# Reshaping a minibinder for a bacterial periplasmic protein

A tryptophan flanked by lysines marks the binding site on this target, a bacterial periplasmic protein. Nearby lie an aspartate, an arginine-rich helix, and a loop leading into a glycine-containing strand. The binder is a helical miniprotein of 76 residues.

Target sequence: MPMRKRLLLPLCSLLAAPAFAAELQIGVEIPRLEVAEYHRPYVAIWLEKPDQQHVADLAVWYDLKMKDKEGEKWLKDLRQWWRRSGRGLELPVDGVSGATRAVGTHNLTFGGDSAQLKNLPAGEYSLVVEAAREVGGRELLRVPFAWPPRQAEQHQAQGKSELGTVTLQLKP

Starting binder: PDYEALAANDTPANRAELRRRLELAIRDLEEYRYDVYEKEAAAGAGDGDDDDDDEEFFEQAQEFHRKIHRLRRLLQ

Computed backbone of the complex, before any changes:
């Protein structure tokens, strides 16, 4: 059995598996509001570095089905997202653009093999969720995390007005 | 005359004036938003963290919205 001593193969397997298998799960709560004129919020969800450099868009929820792209005029109210990404995009973007969401918690899942994450370097990041509501307010939440995860992790931020609870779950 | 006075004397002329003031208030909000966006575009990339400016923008926009809501209620 001496010709089967290839101890180097186990190390190579370890490097490939964790990044491909990793998963990022996001929960975004759109809270019920007691207001005179309610509109569903526009929401942007993206990743940034600790210095707030934009890295990847995960979702943008807006009125994408309105005639003549009229739904795009309110995207500028997503103030940080617009400055850092939105103004440079040709909308809609497949896999990112979607409709506004109703009151409740909405879940998104991104695997390490997804277009959004497959080229994301190992490092420190924040999940950013920004909401802006026509005839309403704006709120932005940040949830720091490290990618890829070495263990299962759960993080959250609590909104005060336009957002409820934002959760981030990492699975190695 | 203020909005309450116009509403309390419910005539076709006073309702037309309230509608005109509502349309003007909506246009004022849109003009304010446009001016903020134009100043931001002129400043260019690399303005850094603008959180204080964003908060002021939404506080001012909320004042416009309150005026618009007030006028809409008086026209109900």
């Amino acid at each position: 059995m001496p010709m089967r001593k290839r101890l180097l193969l186990p190390l190579c397997s370890l490097l490939a598996a964790p990044a491909f298998a990793a998963e990022l799960q996001i929960g975004v709560e759109i809270p019920r509001l007691e207001v005179a004129e309610y509109h569903r919020p526009y929401v942007a969800i993206w990743l940034e570095k600790p210095d707030q450099q934009h890295v990847a868009d995960l979702a943008v929820w807006y009125d994408l089905k309105m005639k003549d792209k009229e739904g795009e005029k309110w995207l500028k109210d997503l103030r940080q997202w617009w400055r850092r990404s939105g103004r440079g995009l040709e909308l809609p973007v497949d896999g990112v653009s979607g409709a506004t969401r109703a009151v409740g918690t909405h879940n998104l899942t991104f695997g390490g093999d997804s277009a959004q994450l497959k080229n994301l370097p190992a490092g420190e990041y924040s999940l950013v969720v920004e909401a802006a509501r026509e005839v309403g307010g704006r709120e932005l939440l940040r949830v720091p995390f490290a990618w890829p995860p070495r263990q299962a992790e759960q993080h959250q931020a609590q909104g005060k007005s336009e957002l409820g609870t934002v959760t981030l779950q990492l699975k190695p | 005359p203020d909005y309450e006075a116009l509403a309390a004397n419910d005539t076709p002329a006073n309702r037309a004036e309230l509608r005109r003031r509502l349309e003007l208030a909506i246009r004022d909000l849109e003009e304010y938003r446009y001016d903020v966006y134009e100043k931001e575009a002129a400043a260019g990339a690399g303005d850094g963290d603008d959180d204080d400016d964003d908060e002021e923008f939404f506080e001012q926009a909320q004042e416009f919205h309150r005026k618009i809501h007030r006028l809409r209620r008086l026209l109900q």

All structures here are computed rather than measured, and each effect on binding is a judgment drawn from the predicted interface. Every round mutates the incumbent, the best design so far.

## Round 1: A41E and G48V

Problem. Binder A41, in helix 2, grazes target R87, while the backbone of loop residue G48 hydrogen-bonds to target R84. What do A41E and G48V do?

Solution. The predicted effect is neutral, and the starting design stays. E41 only brushes target W82 and R87, and V48 holds no lasting contact. The lost hydrogen bond seems dispensable here.

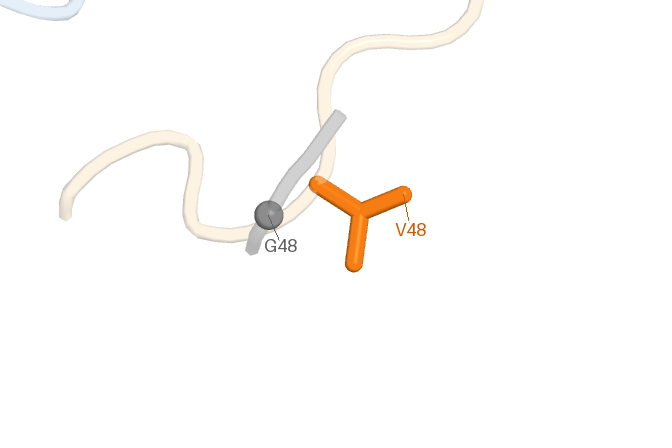
Binder mutation G48V, with the old side chain gray and the new one orange; target residues, blue in the close-ups, are too distant to appear here. Here and below, any dashes link polar atoms that lie close in one sampled model; the text counts only contacts that most of the models share.

## Round 2: R33M and A61S

Problem. Binder R33, in helix 2, rests against target W74 and forms a salt bridge with target D77. A61, in helix 3, has no regular partner. How do R33M and A61S fare?

Solution. Predicted binding is about the same, so neither is kept. M33 leans on target K76, S61 hydrogen-bonds to target D77, and binder L29 and E30 reach target W74 and K73. Losses may offset these gains, including the salt bridge from binder E40 to target R83.

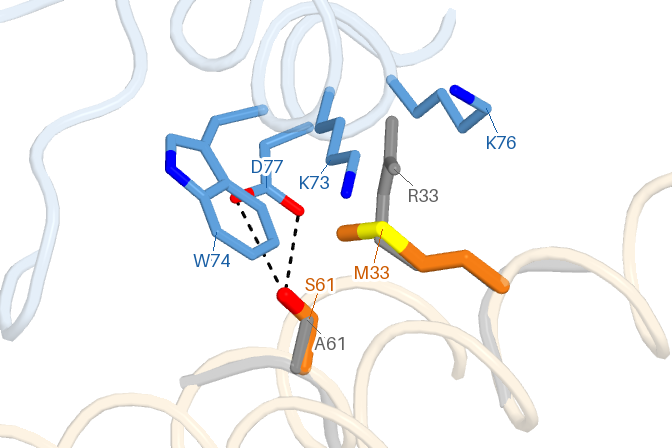
R33M and A61S near target K73, W74, K76 and D77, with the old binder laid onto the new pose.

## Round 3: R33M and D51E

Problem. Binder R33 still touches target W74 and D77, and D51, in helix 3, hydrogen-bonds to target Q80. What follows from R33M with D51E?

Solution. Predicted binding is far stronger, and this becomes the incumbent. The pose shifts: M33 lies against target W74, K76 and D77, binder I26 and L29 join it at the tryptophan, and binder E30 meets target K73. E51 has no steady partner. Surrounding the indole ring with nonpolar side chains probably helps, but R33M brought no gain alongside A61S, so the credit belongs to the pair.

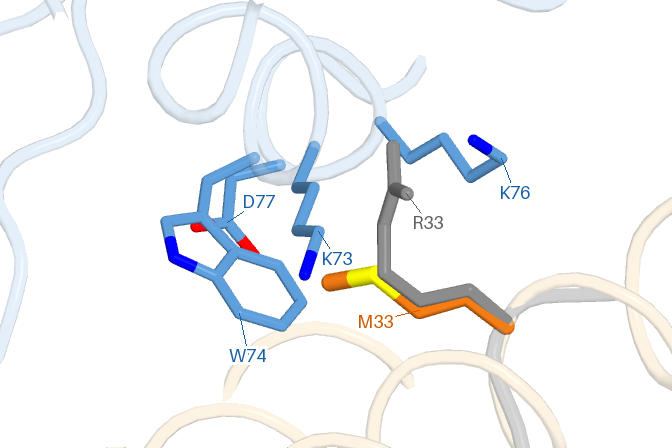
R33M near target K73, W74, K76 and D77, with the old binder laid onto the new pose.

## Round 4: R66L and I68M

Problem. In binder helix 3, R66 sits against target V135 and I68 skims target W74. What comes of R66L and I68M?

Solution. The pair is predicted to be very harmful and is dropped. The variant cannot be placed reliably on the target, so contacts offer no explanation.

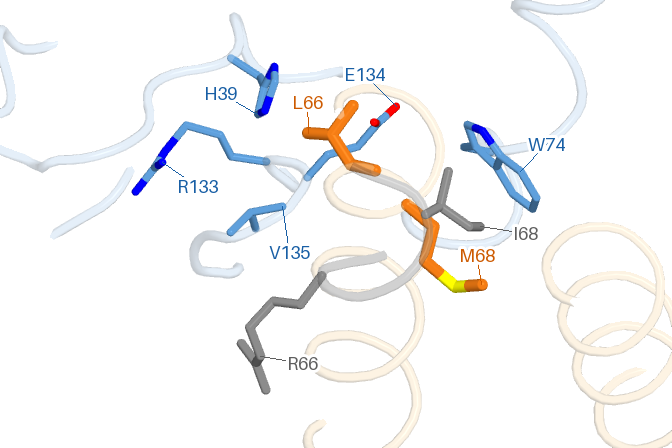
R66L and I68M laid onto the earlier pose, near target H39, W74, E134 and V135.

## Round 5: D54W and H65M

Problem. In binder helix 3, D54 forms salt bridges with target R79, R83 and R138 and hydrogen-bonds to target Q80. H65 touches target W74 and E134 and hydrogen-bonds to target D77. What about D54W with H65M?

Solution. The predicted effect is strongly negative, and the incumbent stays. No trustworthy pose emerges. Tryptophan cannot balance a cluster of positive charges, and methionine cannot replace histidine's hydrogen bond; either loss could be responsible.

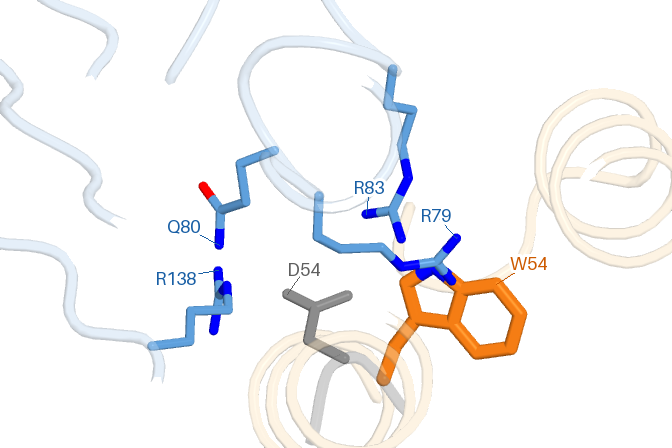
D54W laid onto the earlier pose, among target R79, Q80, R83 and R138.

## Round 6: L29F, D47P and F58L

Problem. Binder L29, in helix 2, contacts target W74, and loop residue D47 grazes target R83. F58, in helix 3, covers target A132, G136, G137 and R138. How do L29F, D47P and F58L compare?

Solution. Predicted binding is much weaker, so all are discarded. F29 still meets target W74, but binder I26, E30 and M33 leave it. P47 touches target Q52, and L58 keeps only target G137. Glycines leave backbone exposed, which a flat ring probably covers better than leucine, though that mutation is not isolated.

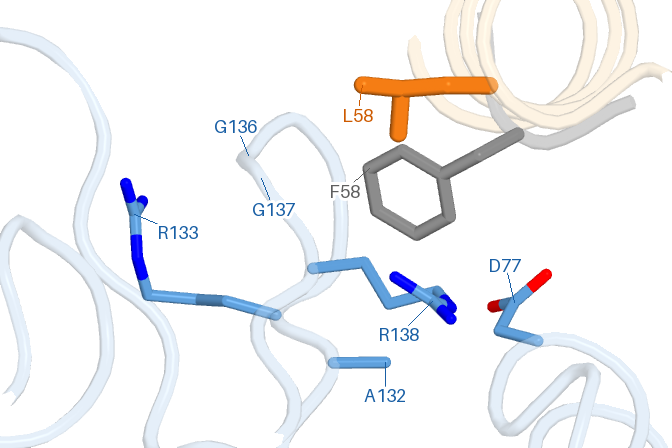
F58L beside target A132, G136, G137 and R138.

## Round 7: E40M and R73E

Problem. Binder E40, in helix 2, forms salt bridges with target R79 and R83. Binder R73, in helix 3, pairs with target E37. What happens with E40M and R73E?

Solution. A large negative effect is predicted, and the incumbent holds. The variant finds no dependable placement. Charge is a plausible cause: one mutation removes an acid from the target's arginines, and the other sets acid against acid.

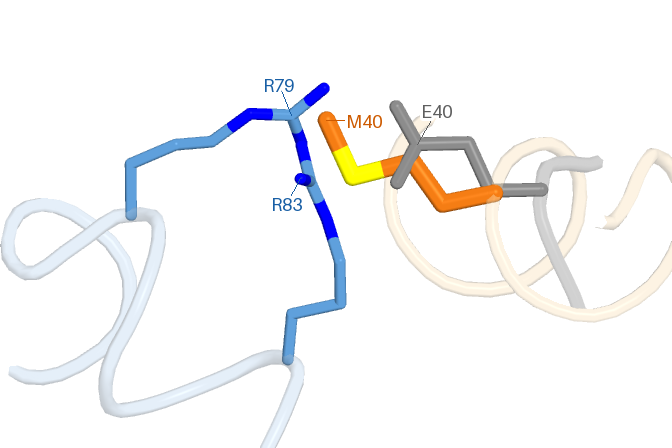
E40M laid onto the earlier pose, beside target R79 and R83.

## Round 8: E30D and F57M

Problem. Binder E30, in helix 2, lies along target K73 and W74, forming a salt bridge with the lysine. F57, in helix 3, rests on target K76 and R79. Do E30D and F57M change anything?

Solution. They are predicted to be very harmful and are set aside. D30 keeps the salt bridge but not the packing, and M57 scarcely reaches target R79. Binder I26 leaves target W74, and binder Y37 trades its hydrogen bond to target K76 for others. Side-chain length and shape seem to matter even when charge is preserved.

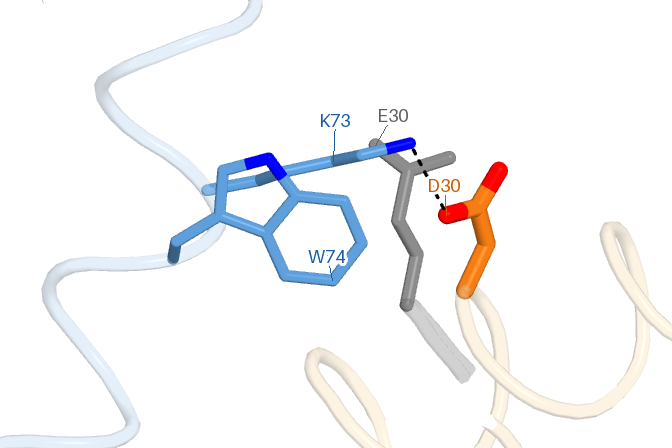
E30D beside target K73 and W74.

## Round 9: E40A and R73K

Problem. Binder E40 pairs with target R79 and R83, and binder R73 with target E37. What is the effect of E40A with R73K?

Solution. Predicted binding is far weaker, and neither is kept. The pose is uncertain. Since lysine preserves the positive charge, suspicion falls on losing E40, as in round 7, although binder position 73 may need arginine specifically.

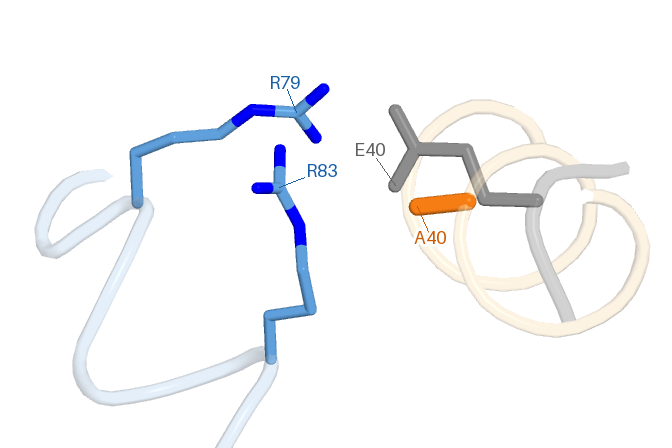
E40A laid onto the earlier pose, beside target R79 and R83.

## Round 10: Y37A and E40W

Problem. Binder Y37, in helix 2, nestles among target K76, R79, W82 and R83 and hydrogen-bonds to that lysine's backbone. Binder E40 pairs with the same arginines. Where do Y37A and E40W lead?

Solution. The predicted effect is sharply negative, leaving the incumbent in place. No convincing complex forms. An aromatic ring one turn along the helix probably replaces neither the tyrosine's fit nor the glutamate's charge.

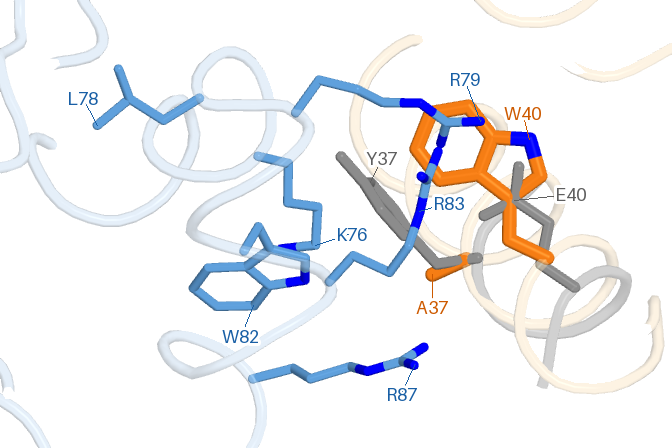
Y37A and E40W laid onto the earlier pose, near target K76, R79, W82 and R83.

## Round 11: E30M, D47R and F57L

Problem. Binder E30 engages target K73 and W74, D47 brushes target R83, and F57 lies on target K76 and R79. How do E30M, D47R and F57L fare?

Solution. The set is predicted to be highly harmful and is dropped. M30 keeps the packing without the salt bridge, R47 has no stable partner, and L57 hardly reaches target R79. Binder I26 again leaves target W74. Together with round 8, this suggests that position 30 needs both reach and charge, that position 57 needs its ring, or both.

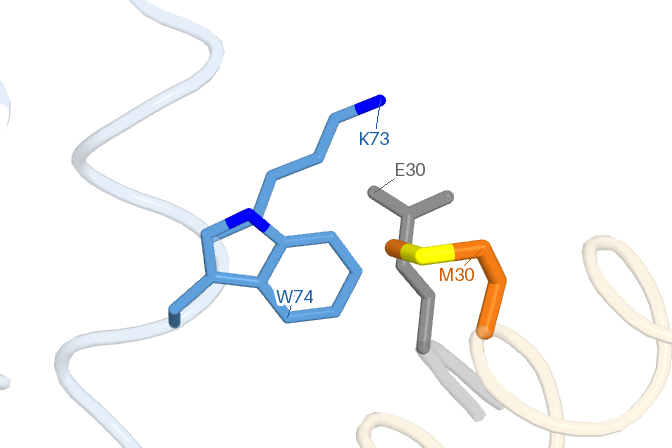
E30M beside target K73 and W74.

## Round 12: M33V and D47Q

Problem. Binder M33 spans target W74, K76 and D77, while D47 skims target R83. What do M33V and D47Q bring?

Solution. Much weaker predicted binding leaves the incumbent standing. V33 reaches only target K76, and Q47 makes no lasting contact. Binder I26 loses target W74, and binder Y37 loses its hydrogen bond. Short, branched valine probably cannot reach the tryptophan as methionine does, though D47Q may contribute.

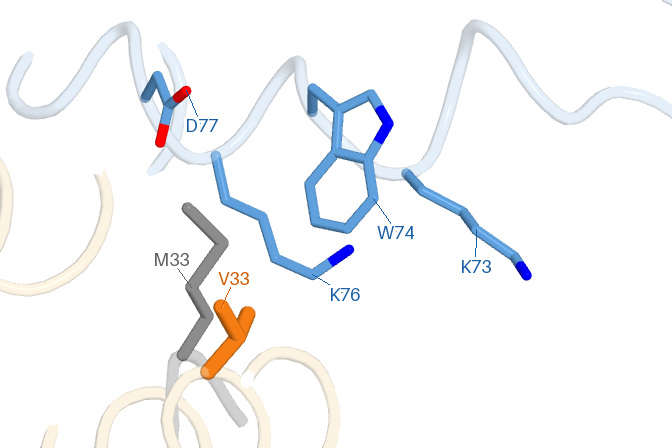
M33V near target K73, W74, K76 and D77.

## Round 13: F57W, R66E and R73D

Problem. Binder F57 contacts target K76 and R79, R66 touches target V135, and R73 pairs with target E37. What results from F57W, R66E and R73D?

Solution. The predicted effect is heavily negative, and none is kept. W57 and E66 retain the old neighbors, but D73 loses the salt bridge and binder Y37 disengages from target K76. The new acids may be repelled by target E37 and E134, or the larger ring may displace the tyrosine.

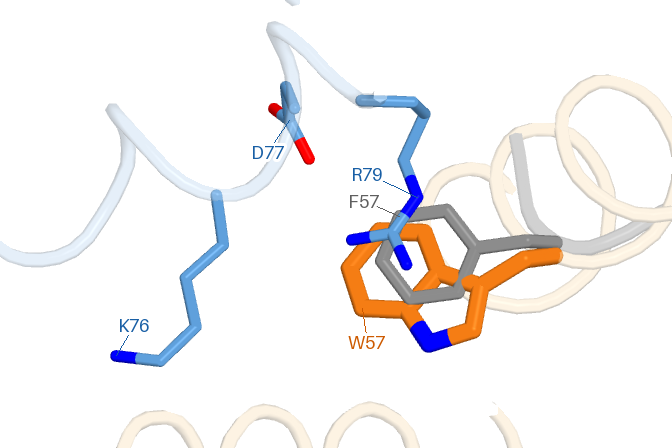
F57W beside target K76, D77 and R79.

## Round 14: Y37F and A61E

Problem. Binder Y37 hydrogen-bonds to the backbone of target K76 and fits against target R79, W82 and R83. Binder A61 just reaches target D77. What about Y37F with A61E?

Solution. Predicted binding is far weaker, so the incumbent remains. There is no reliable pose to inspect. Phenylalanine lacks tyrosine's hydroxyl, and glutamate puts bulk and negative charge beside target D77; either could account for the result.

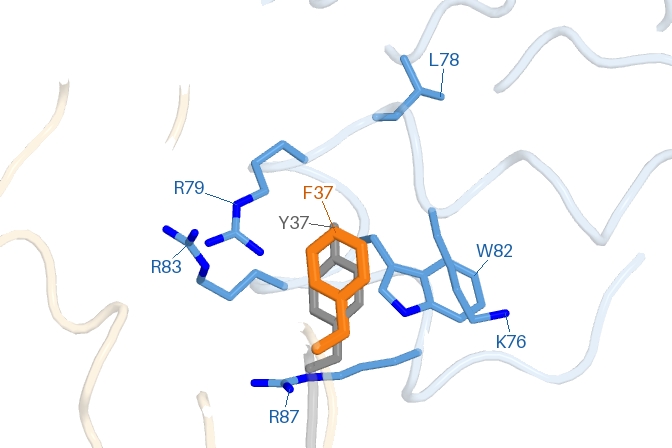
Y37F laid onto the earlier pose, near target K76, R79, W82 and R83.

## Round 15: A45R and G48V

Problem. In the binder's loop, A45 has no steady partner, and G48 lightly touches target Q80, R83 and R84. How do A45R and G48V perform?

Solution. The pair is predicted to be helpful and joins the incumbent. R45 makes no lasting contact and V48 only grazes target R83, but binder D49 now meets target Q80 and forms a salt bridge with target R83. Binder D54 loses its bridge to target R138. The benefit may be indirect, through the loop's shape. G48V gave no gain in round 1, so its companion mutation or the shifted pose probably matters.

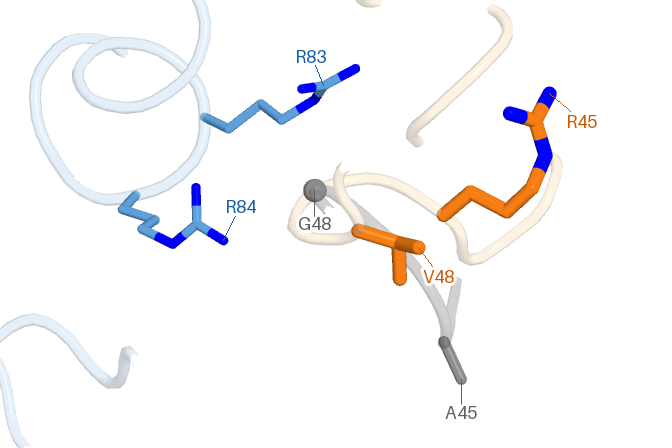
G48V and A45R with target R83 and R84.

## Round 16: G46A, D53A and A61S

Problem. Binder loop residue G46 brushes target R83 and R87. In helix 3, D53 grazes target R79 and A61 grazes target D77. What do G46A, D53A and A61S do?

Solution. The predicted effect is positive, and all are carried forward. The backbone of A46 hydrogen-bonds to target R87, S61 hydrogen-bonds to target D77, and A53 stays peripheral. Binder D47 gains a salt bridge with target R87, and binder I26 reaches target E70. The added polar contacts plausibly help, but no mutation is isolated, and A61S was part of a neutral pair in round 2.

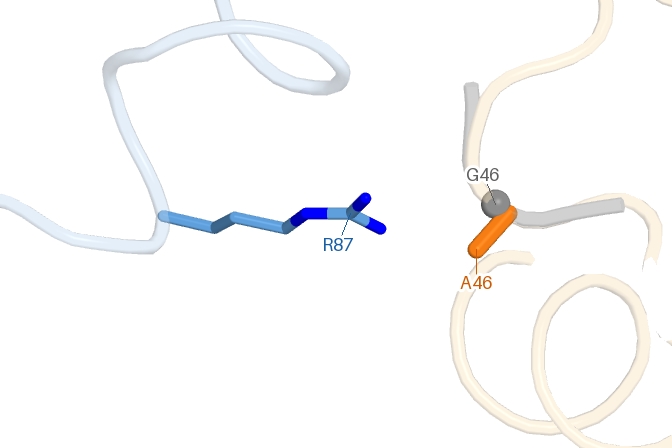
G46A beside target R87.

## What this target wants from a binder

The best design is the round 16 incumbent, carrying R33M, A45R, G46A, G48V, D51E, D53A and A61S. Its interface is modelled with confidence, and its predicted binding is far stronger than the starting design's.

Final binder: PDYEALAANDTPANRAELRRRLELAIRDLEEYMYDVYEKEAAAGRADVDDEDADEEFFEQSQEFHRKIHRLRRLLQ

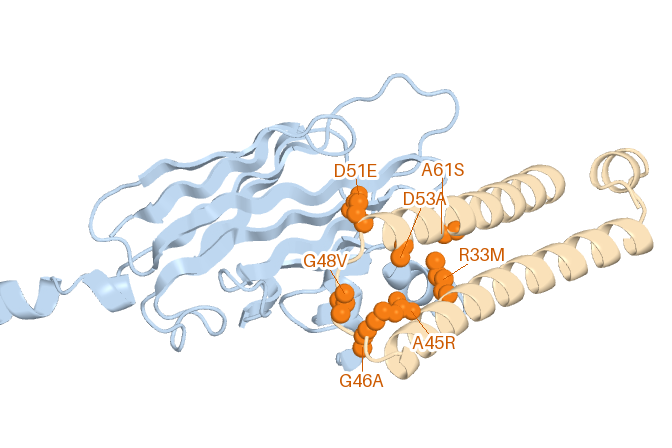
The final complex, with the target pale blue, the binder pale orange and side chains that differ from the start as orange spheres.

Because mutations came in groups, preferences at single positions are inferences. The predictions favor nonpolar side chains around target W74, supplied by binder I26, L29 and M33, with binder E30 also pairing with target K73. They favor aromatic rings alongside: binder Y37 and F57 on target K76 and R79, and binder F58 over target G136 and G137.

They also favor matched polar groups. Binder acids E40, D47, D49 and D54 face the target's arginine-rich helix, while binder E51 and E55 pair with target R138. Binder S61 and H65 hydrogen-bond to target D77, and binder R72 and R73 meet target E70 and E37.

The predictions argue against removing the acids at binder positions 40 and 54, shrinking the side chains at 30, 33, 37, 57 and 58, or adding acids at 61 and 73. They leave the most room for change in and around the binder's loop, provided the packing on target W74 survives.